# What does a bacterial DUF4177 protein ask of a nanobody?

Target sequence: MSNQRFEYASVEWLWDSSNLRCNLPNGEEFTRTGTYGEVVTMLTELGSEGWEVASCVANSNWLYWTLKRVIY

Starting nanobody sequence: EVQLVESGGGLVQPGGSLRLSCAASGRSVRFKPMAWYRQAPGKGRELVAGIVANGRTKYADSVKGRFTISRDNAKNTLYLQMNSLRPEDTAVYYCAASRTVSSTLSALLEGNLDYWGQGTLVTVSS

Here is the predicted structure of the unmutated complex.
Amino acid sequence: MSNQRFEYASVEWLWDSSNLRCNLPNGEEFTRTGTYGEVVTMLTELGSEGWEVASCVANSNWLYWTLKRVIY
Amino acid sequence: EVQLVESGGGLVQPGGSLRLSCAASGRSVRFKPMAWYRQAPGKGRELVAGIVANGRTKYADSVKGRFTISRDNAKNTLYLQMNSLRPEDTAVYYCAASRTVSSTLSALLEGNLDYWGQGTLVTVSS
């Protein structure tokens, strides 16, 4: 039996620039200007692909979610 | 899951315009790649236009300048505005979507699109 393996992604929200930033496996990264409510939409859509929030950190200017999912 | 339903096809004369709609239901697809493909009789299916998570678009060379893809997130609907239609645009047009959040244009490849509509027929003839 192989050990269970994970891959990781991140989602950020930056208040000053109203930017949502997403980092995905294989070095894919994109940024989108939008609204804070779009973070929930992004997390929900990632969740449908098996991503789970592992941690969230925040300061007054941004929030940062680390997500993981099992590699099969 | 995601269900896709196309509408807006029909018969139009060369030089005319049509707007196709693709209503998505079930789950949100706001950040998921979506595309219009078409298949003429006796031919393979080909990409017409696509849009990815960050709003980047891709068009087939044969439709650039004539067709415009857009998406209305509030209505969960993808559009294809087709102007200056030609007889060679005659085909069944399909809406497709990926299950994967991505801004990579390769996500628009046929094999990377997981959900497909039934198609809507566009006929361009005098």

The target is a bacterial DUF4177 domain-containing protein. The site spans strands bearing Glu28, Phe30 and Arg32 and a helical surface bearing Glu38, Thr41, Met42, Glu45, Leu46 and Glu49, so hydrophobic side chains lie among mostly acidic neighbours. The nanobody meets it with all three binding loops, CDR1, CDR2 and CDR3.

Numbering runs sequentially along each chain, without an antibody scheme, and residues below belong to the binder unless assigned to the target. Each trial mutates the reference, the best design so far, and is compared with it. Every structure and binding outcome here is computed, and none is measured.

## Trial 1

What happens with Ala53Gly in CDR2 and Val101Phe in CDR3?

Prediction: Binding weakens. In the reference, both residues rest on target Phe30, and Val101 also meets target Met42, Glu45 and Leu46. The variant has no reliable placement. A phenyl ring may be too large for valine's space, although the missing methyl at 53 could also matter.

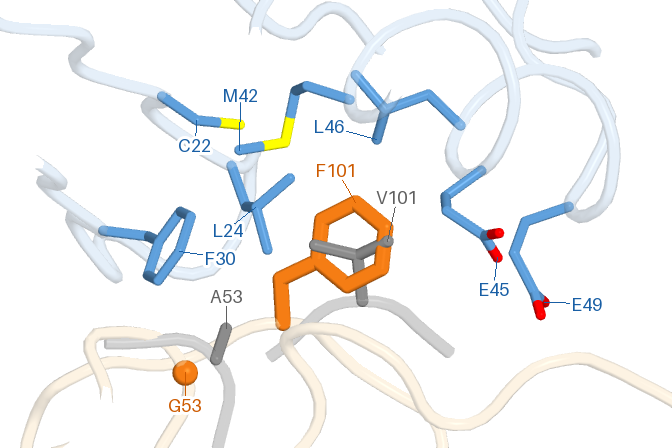
Val101Phe and Ala53Gly near target Phe30, Met42 and Leu46, with old side chains gray, new ones orange and target residues blue. Only one of the repeated predictions is pictured each time, with dashes for its possible hydrogen bonds; only those that persist from model to model count as bonds in the text.

## Trial 2

What if Val101Phe comes with Lys32Leu in CDR1?

Prediction: This pair also weakens binding. Lys32 lies against target Glu45 and hydrogen-bonds to target Ser48, a bond leucine's side chain cannot make. No dependable complex emerges, and either mutation could be responsible.

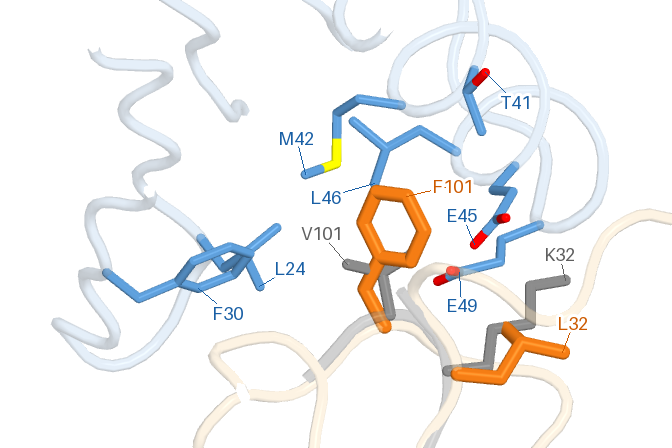
Val101Phe and Lys32Leu, laid onto the reference pose, near target Phe30, Glu45 and Leu46.

## Trial 3

How does CDR1 respond to Ser28Gly and Arg30His?

Prediction: Binding is about the same, and the reference stays. Gly28 loses serine's hydrogen bond to target Glu45. His30 gives up arginine's contacts, including a salt bridge to target Glu38, but hydrogen-bonds to target Arg32. The losses and gains may cancel.

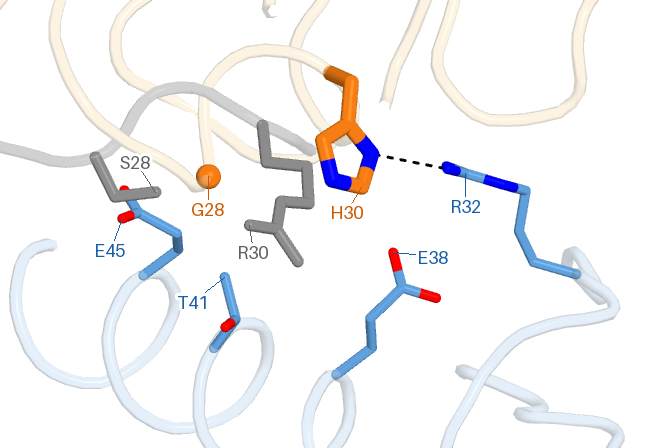
Arg30His and Ser28Gly beside target Arg32, Glu38, Thr41 and Glu45.

## Trial 4

What comes of combining Val101Phe with Asn112Tyr, both in CDR3?

Prediction: The mutations weaken binding. Asn112 has no consistent target contact, and the variant cannot be placed with confidence. Val101Phe is common to three weakened variants, which suggests crowding at this position, although none tests it alone.

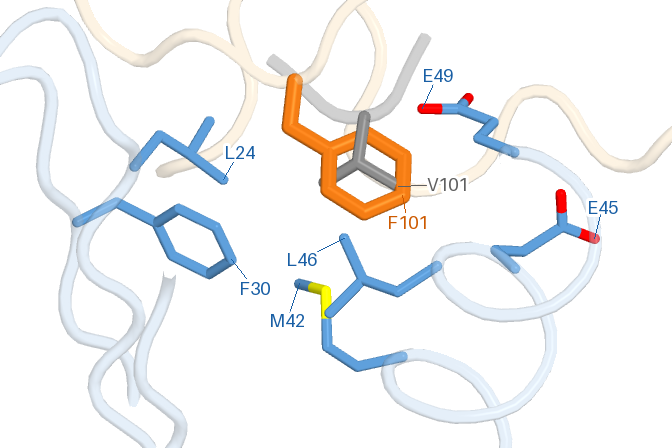
Val101Phe among target Leu24, Phe30, Met42 and Leu46.

## Trial 5

What do Phe31Tyr in CDR1 and Ser103Glu in CDR3 do?

Prediction: They weaken binding. Phe31 nestles among target Arg32, Glu38, Thr41, Met42 and Glu45, while the backbone of Ser103 bonds to target Glu28. The new contacts are uncertain, but a hydroxyl may fit poorly at 31, and Glu103 may repel the target's glutamate.

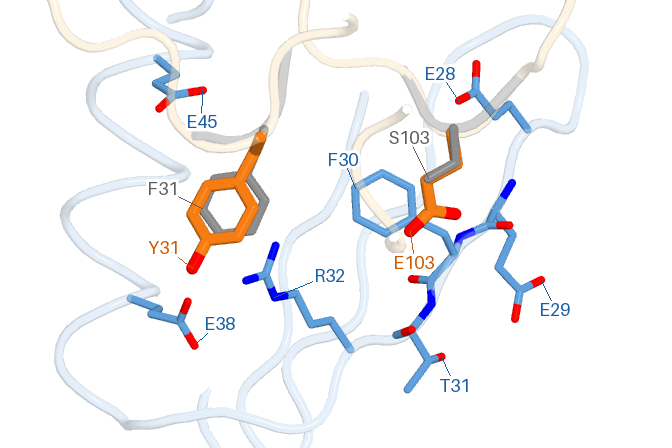
Phe31Tyr and Ser103Glu, superimposed on the reference pose, near target Glu28, Arg32 and Glu38.

## Trial 6

Do Val29Phe in CDR1 and Arg99Asn in CDR3 make a difference?

Prediction: Binding weakens. Val29 only brushes target Glu45, and Arg99 only brushes target Glu49. Such light contacts do not explain the result, and the variant offers no trustworthy structure. Altered loop shape or lost positive charge could contribute.

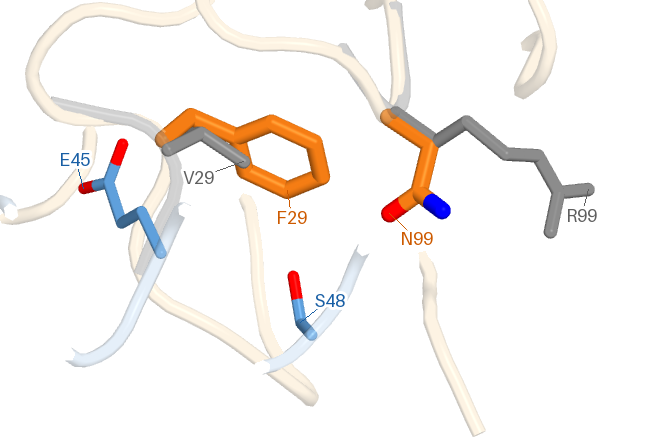
Arg99Asn and Val29Phe, overlaid on the reference pose, with target Glu45 and Ser48.

## Trial 7

What should we expect from Arg30Ser in CDR1 and Asn54Asp in CDR2?

Prediction: Binding strengthens greatly, and this variant becomes the reference. Ser30 gives up the salt bridge to target Glu38, keeps a backbone hydrogen bond to target Glu45 and adds one to target Arg32. Asp54 lies against target Phe30, as asparagine does.

Both mutations make the binder less positive, which may suit the surroundings of target Arg32. Yet His30 also bonds to that arginine in trial 3 without a net gain, so the new bond is an incomplete explanation, and neither mutation can take sole credit.

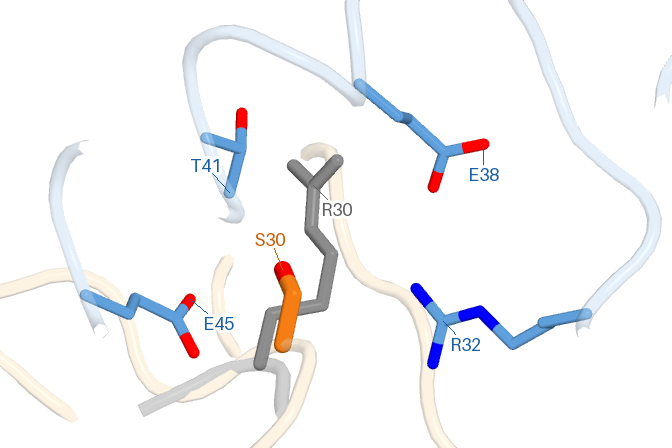
Arg30Ser with target Arg32, Glu38, Thr41 and Glu45.

## Trial 8

How does CDR2 take the larger side chains of Ala53Ile and Asp54Glu?

Prediction: The pair weakens binding. Both residues still touch target Phe30, and Glu54 bonds to the backbone of target Thr31, but position 53 loses its backbone bond to target Arg32. Binder residues 28 to 30 lose hydrogen bonds to target Glu45, while Arg27 gains a salt bridge there. The added bulk may shift how the neighbouring CDR1 sits.

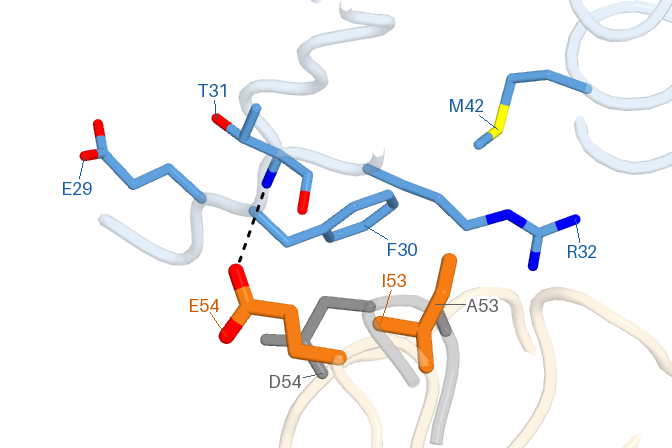
Asp54Glu and Ala53Ile beside target Phe30, Thr31 and Arg32.

## Trial 9

Where do Thr100Arg and Thr104Asn in CDR3 lead?

Prediction: They strengthen binding, and both are carried into the new reference. Arg100 keeps threonine's packing against target Glu49, and position 104 only grazes target Glu28 before and after. A positive charge may suit this acidic area, but no salt bridge appears at 100, target Arg69 is close, and Lys32 loses its bond to target Ser48. The contacts leave the gain largely unexplained.

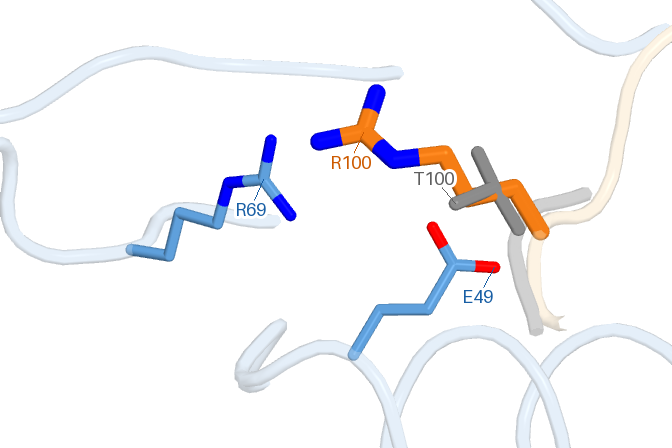
Thr100Arg near target Glu49 and Arg69.

## Trial 10

What about the adjacent CDR1 mutations Ser30His and Phe31Tyr?

Prediction: Binding weakens sharply. In this reference, Ser30 bonds to target Arg32 through both backbone and side chain. His30 loses these bonds and meets target Thr41 and Glu45 instead. Tyr31 retains much of phenylalanine's packing but leaves target Glu38 for Glu45. Lost bonding, an awkward hydroxyl or both may account for the drop.

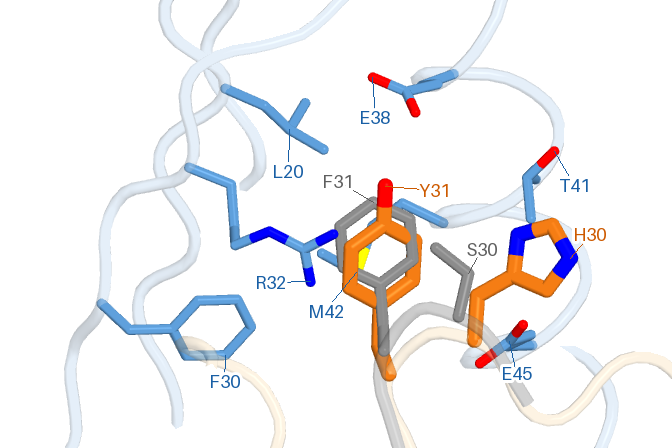
Phe31Tyr and Ser30His among target Leu20, Arg32, Thr41 and Glu45.

## Trial 11

What follows when Ser30Gly and Val101Ala shorten two side chains?

Prediction: Binding is much weaker. Glycine lacks the hydroxyl that bonds to target Arg32, and alanine offers less surface to target Phe30 and Leu46. Either loss could matter, though the variant settles into no convincing arrangement that would show how.

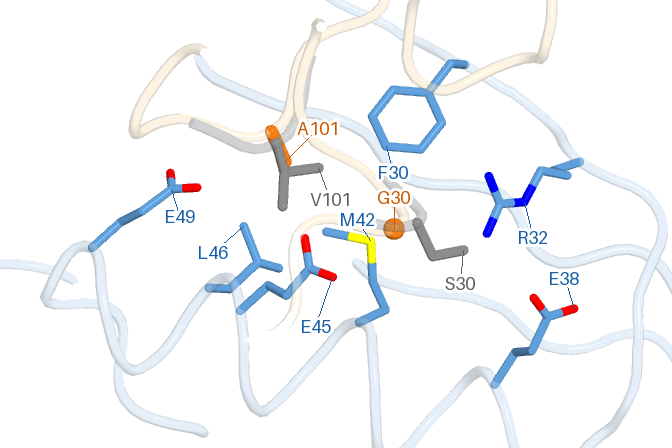
Val101Ala and Ser30Gly with target Phe30, Arg32 and Leu46.

## Trial 12

How do Ala53Gly and Asn104Ser fare together?

Prediction: They weaken binding. Gly53 keeps the backbone bond to target Arg32 but no longer presses on target Phe30. Ser104 gains a backbone bond to target Glu28, and Val101 reaches target Met42. Alanine's methyl group may be worth more than those gains, or glycine may loosen the loop.

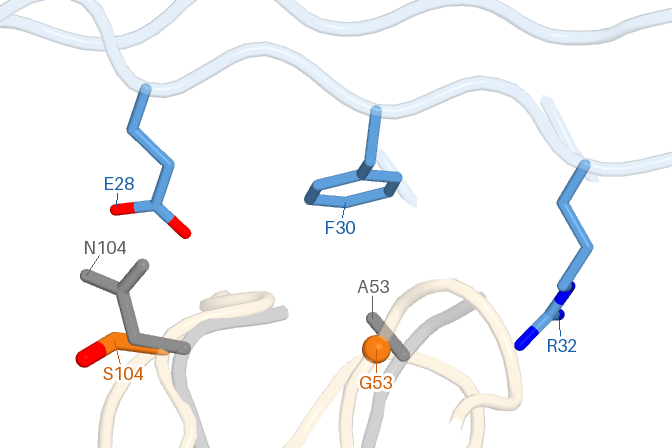
Ala53Gly and Asn104Ser beside target Glu28, Phe30 and Arg32.

## Trial 13

What if Asp54Leu and Ser103Asp move a negative charge from CDR2 to CDR3?

Prediction: The move greatly weakens binding. Both original residues touch target Phe30, and the variant's position is unresolved. Asp103 would put an acid near target Glu28, as Glu103 would in trial 5, so repulsion is plausible. Losing Asp54 may add to the cost.

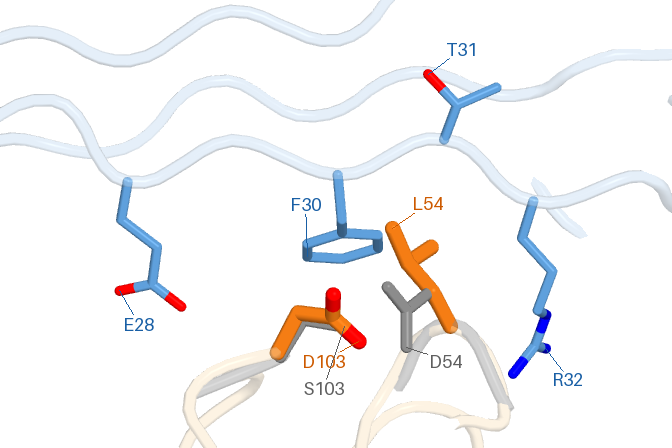
Asp54Leu and Ser103Asp, laid onto the reference pose, near target Glu28, Phe30 and Arg32.

## Trial 14

What is the effect of Ser28Gln with Phe31Thr?

Prediction: Binding weakens by a wide margin. Ser28 leans on target Glu45, while Phe31 reaches from target Leu20 and Arg32 across to the helix. The variant yields no reliable complex, but threonine is probably too small to span that space.

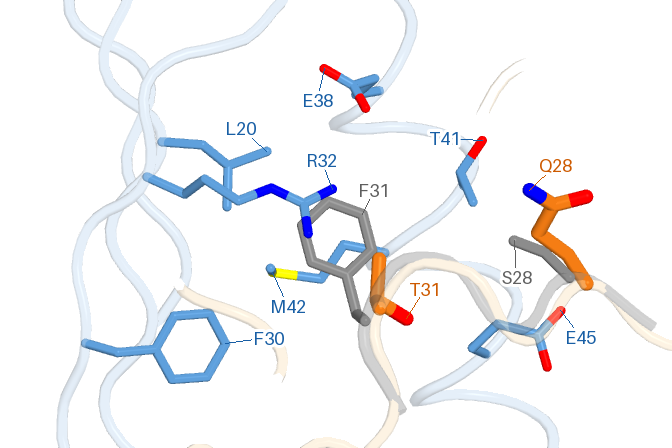
Phe31Thr and Ser28Gln, overlaid on the reference pose, with target Leu20, Arg32, Met42 and Glu45.

## Trial 15

How does the interface respond to Ser28Arg and Ser103Tyr?

Prediction: These mutations severely weaken binding. Ser28 sits against target Glu45, and Ser103 against target Glu28 and Phe30. Arginine might seem suited to an acidic neighbour, but either large side chain could obstruct a close approach. The new geometry is too uncertain to tell.

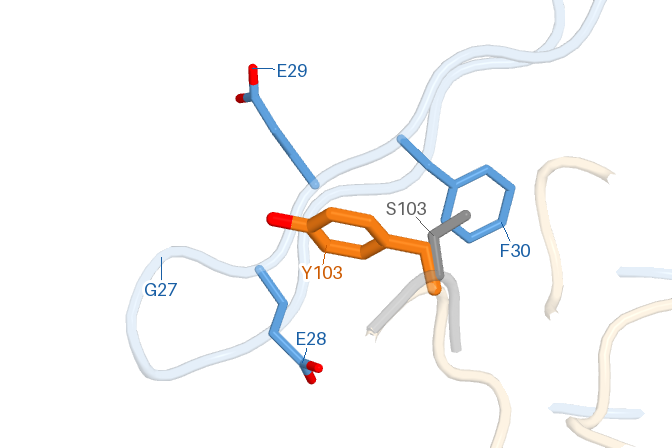
Ser103Tyr alongside target Gly27, Glu28, Glu29 and Phe30.

## Trial 16

What results from Lys32Leu in CDR1 with Glu110Arg in CDR3?

Prediction: Binding is far weaker. Lys32 now forms a salt bridge with target Glu45, which Leu32 merely skims. Phe31 also loses touch with target Leu20, although Arg27 gains a salt bridge to target Glu49. Position 110 makes no lasting contact in either design, so losing the lysine is the likelier cause.

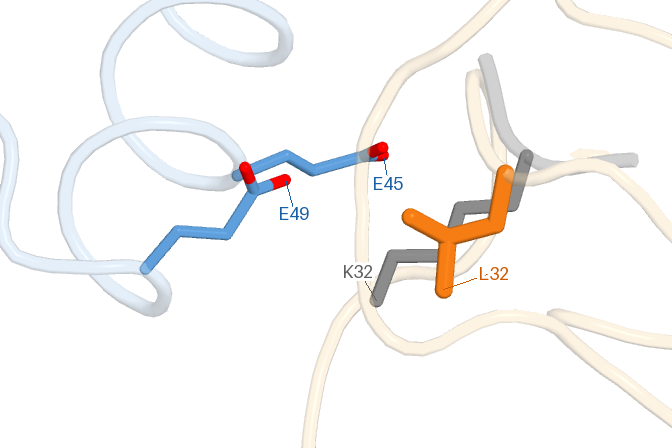
Lys32Leu near target Glu45 and Glu49.

## Trial 17

What happens when Phe31Thr is paired with Ser102His in CDR3?

Prediction: The combination greatly weakens binding. It removes both the ring lying against target Leu20 and Met42 and the serine hydroxyl that bonds to target Glu28. No clear binding mode remains. Together with trial 14, this suggests that the ring matters, without isolating its contribution.

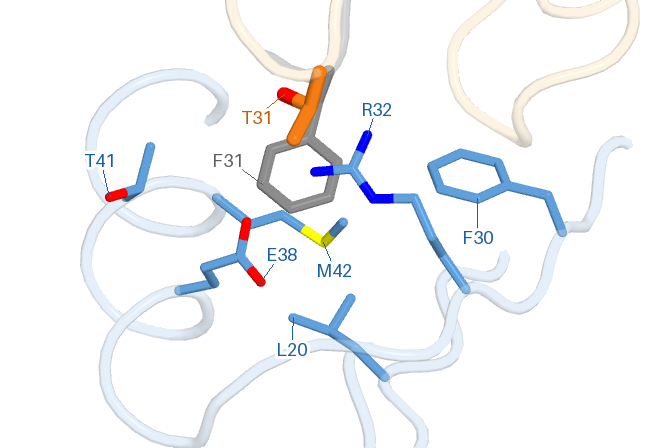
Phe31Thr, superimposed on the reference pose, among target Leu20, Arg32, Thr41 and Met42.

## Trial 18

What do the opposite charges of Ser30Glu and Asn104Lys bring?

Prediction: Binding is essentially unchanged, so the reference stays. Glu30 forms a salt bridge with target Arg32 but also approaches the like charge of target Glu38. Lys104 settles against target Glu28, while Ala53 loses its backbone bond to target Arg32. These effects may offset one another.

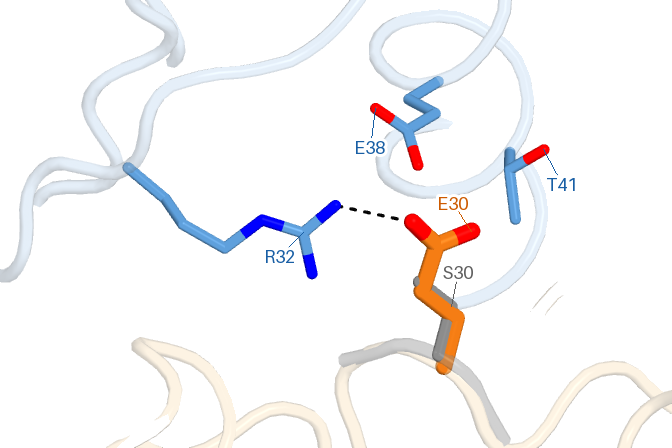
Ser30Glu beside target Arg32, Glu38 and Thr41.

## The best design

The variant from trial 9 ranks best overall, carrying Arg30Ser, Asn54Asp, Thr100Arg and Thr104Asn. It is predicted to bind far more strongly than the starting nanobody, and confidence in its modelled interface is moderate.

Final sequence: EVQLVESGGGLVQPGGSLRLSCAASGRSVSFKPMAWYRQAPGKGRELVAGIVADGRTKYADSVKGRFTISRDNAKNTLYLQMNSLRPEDTAVYYCAASRRVSSNLSALLEGNLDYWGQGTLVTVSS

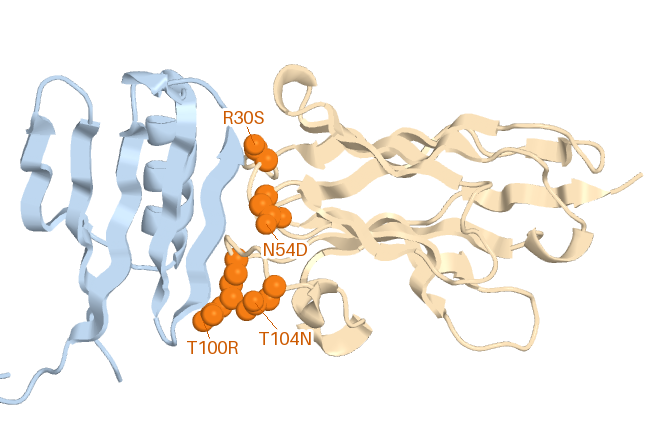
The whole final complex, with the target pale blue, the binder pale orange and side chains that differ from the start as orange spheres.

## What does this target want from a binder?

Because the mutations come in pairs, preferences at single positions are inferences. The predictions favor hydrophobic side chains of closely matched size: Phe31 against target Leu20 and Met42, Val101 against target Phe30 and Leu46, and Ala53 against target Phe30. Every variant that enlarges or shrinks one of these fares worse.

Around that core, they favor Lys32 beside target Glu45 and small polar residues, Ser102 and Ser103, bonding to target Glu28. Ser30 with Asp54 gives the largest predicted gain, and Arg100 with Asn104 adds to it. Positions 30 and 104 allow some latitude, accepting glutamate and lysine together.

The predictions argue against phenylalanine at 101, tyrosine or threonine at 31, leucine at 32, and acidic or bulky residues at 103. Although the site is acidic, added positive charge is no general remedy. The favored binder matches each charge to its neighbours and leaves its backbone room to hydrogen-bond with target Glu28, Arg32 and Glu49.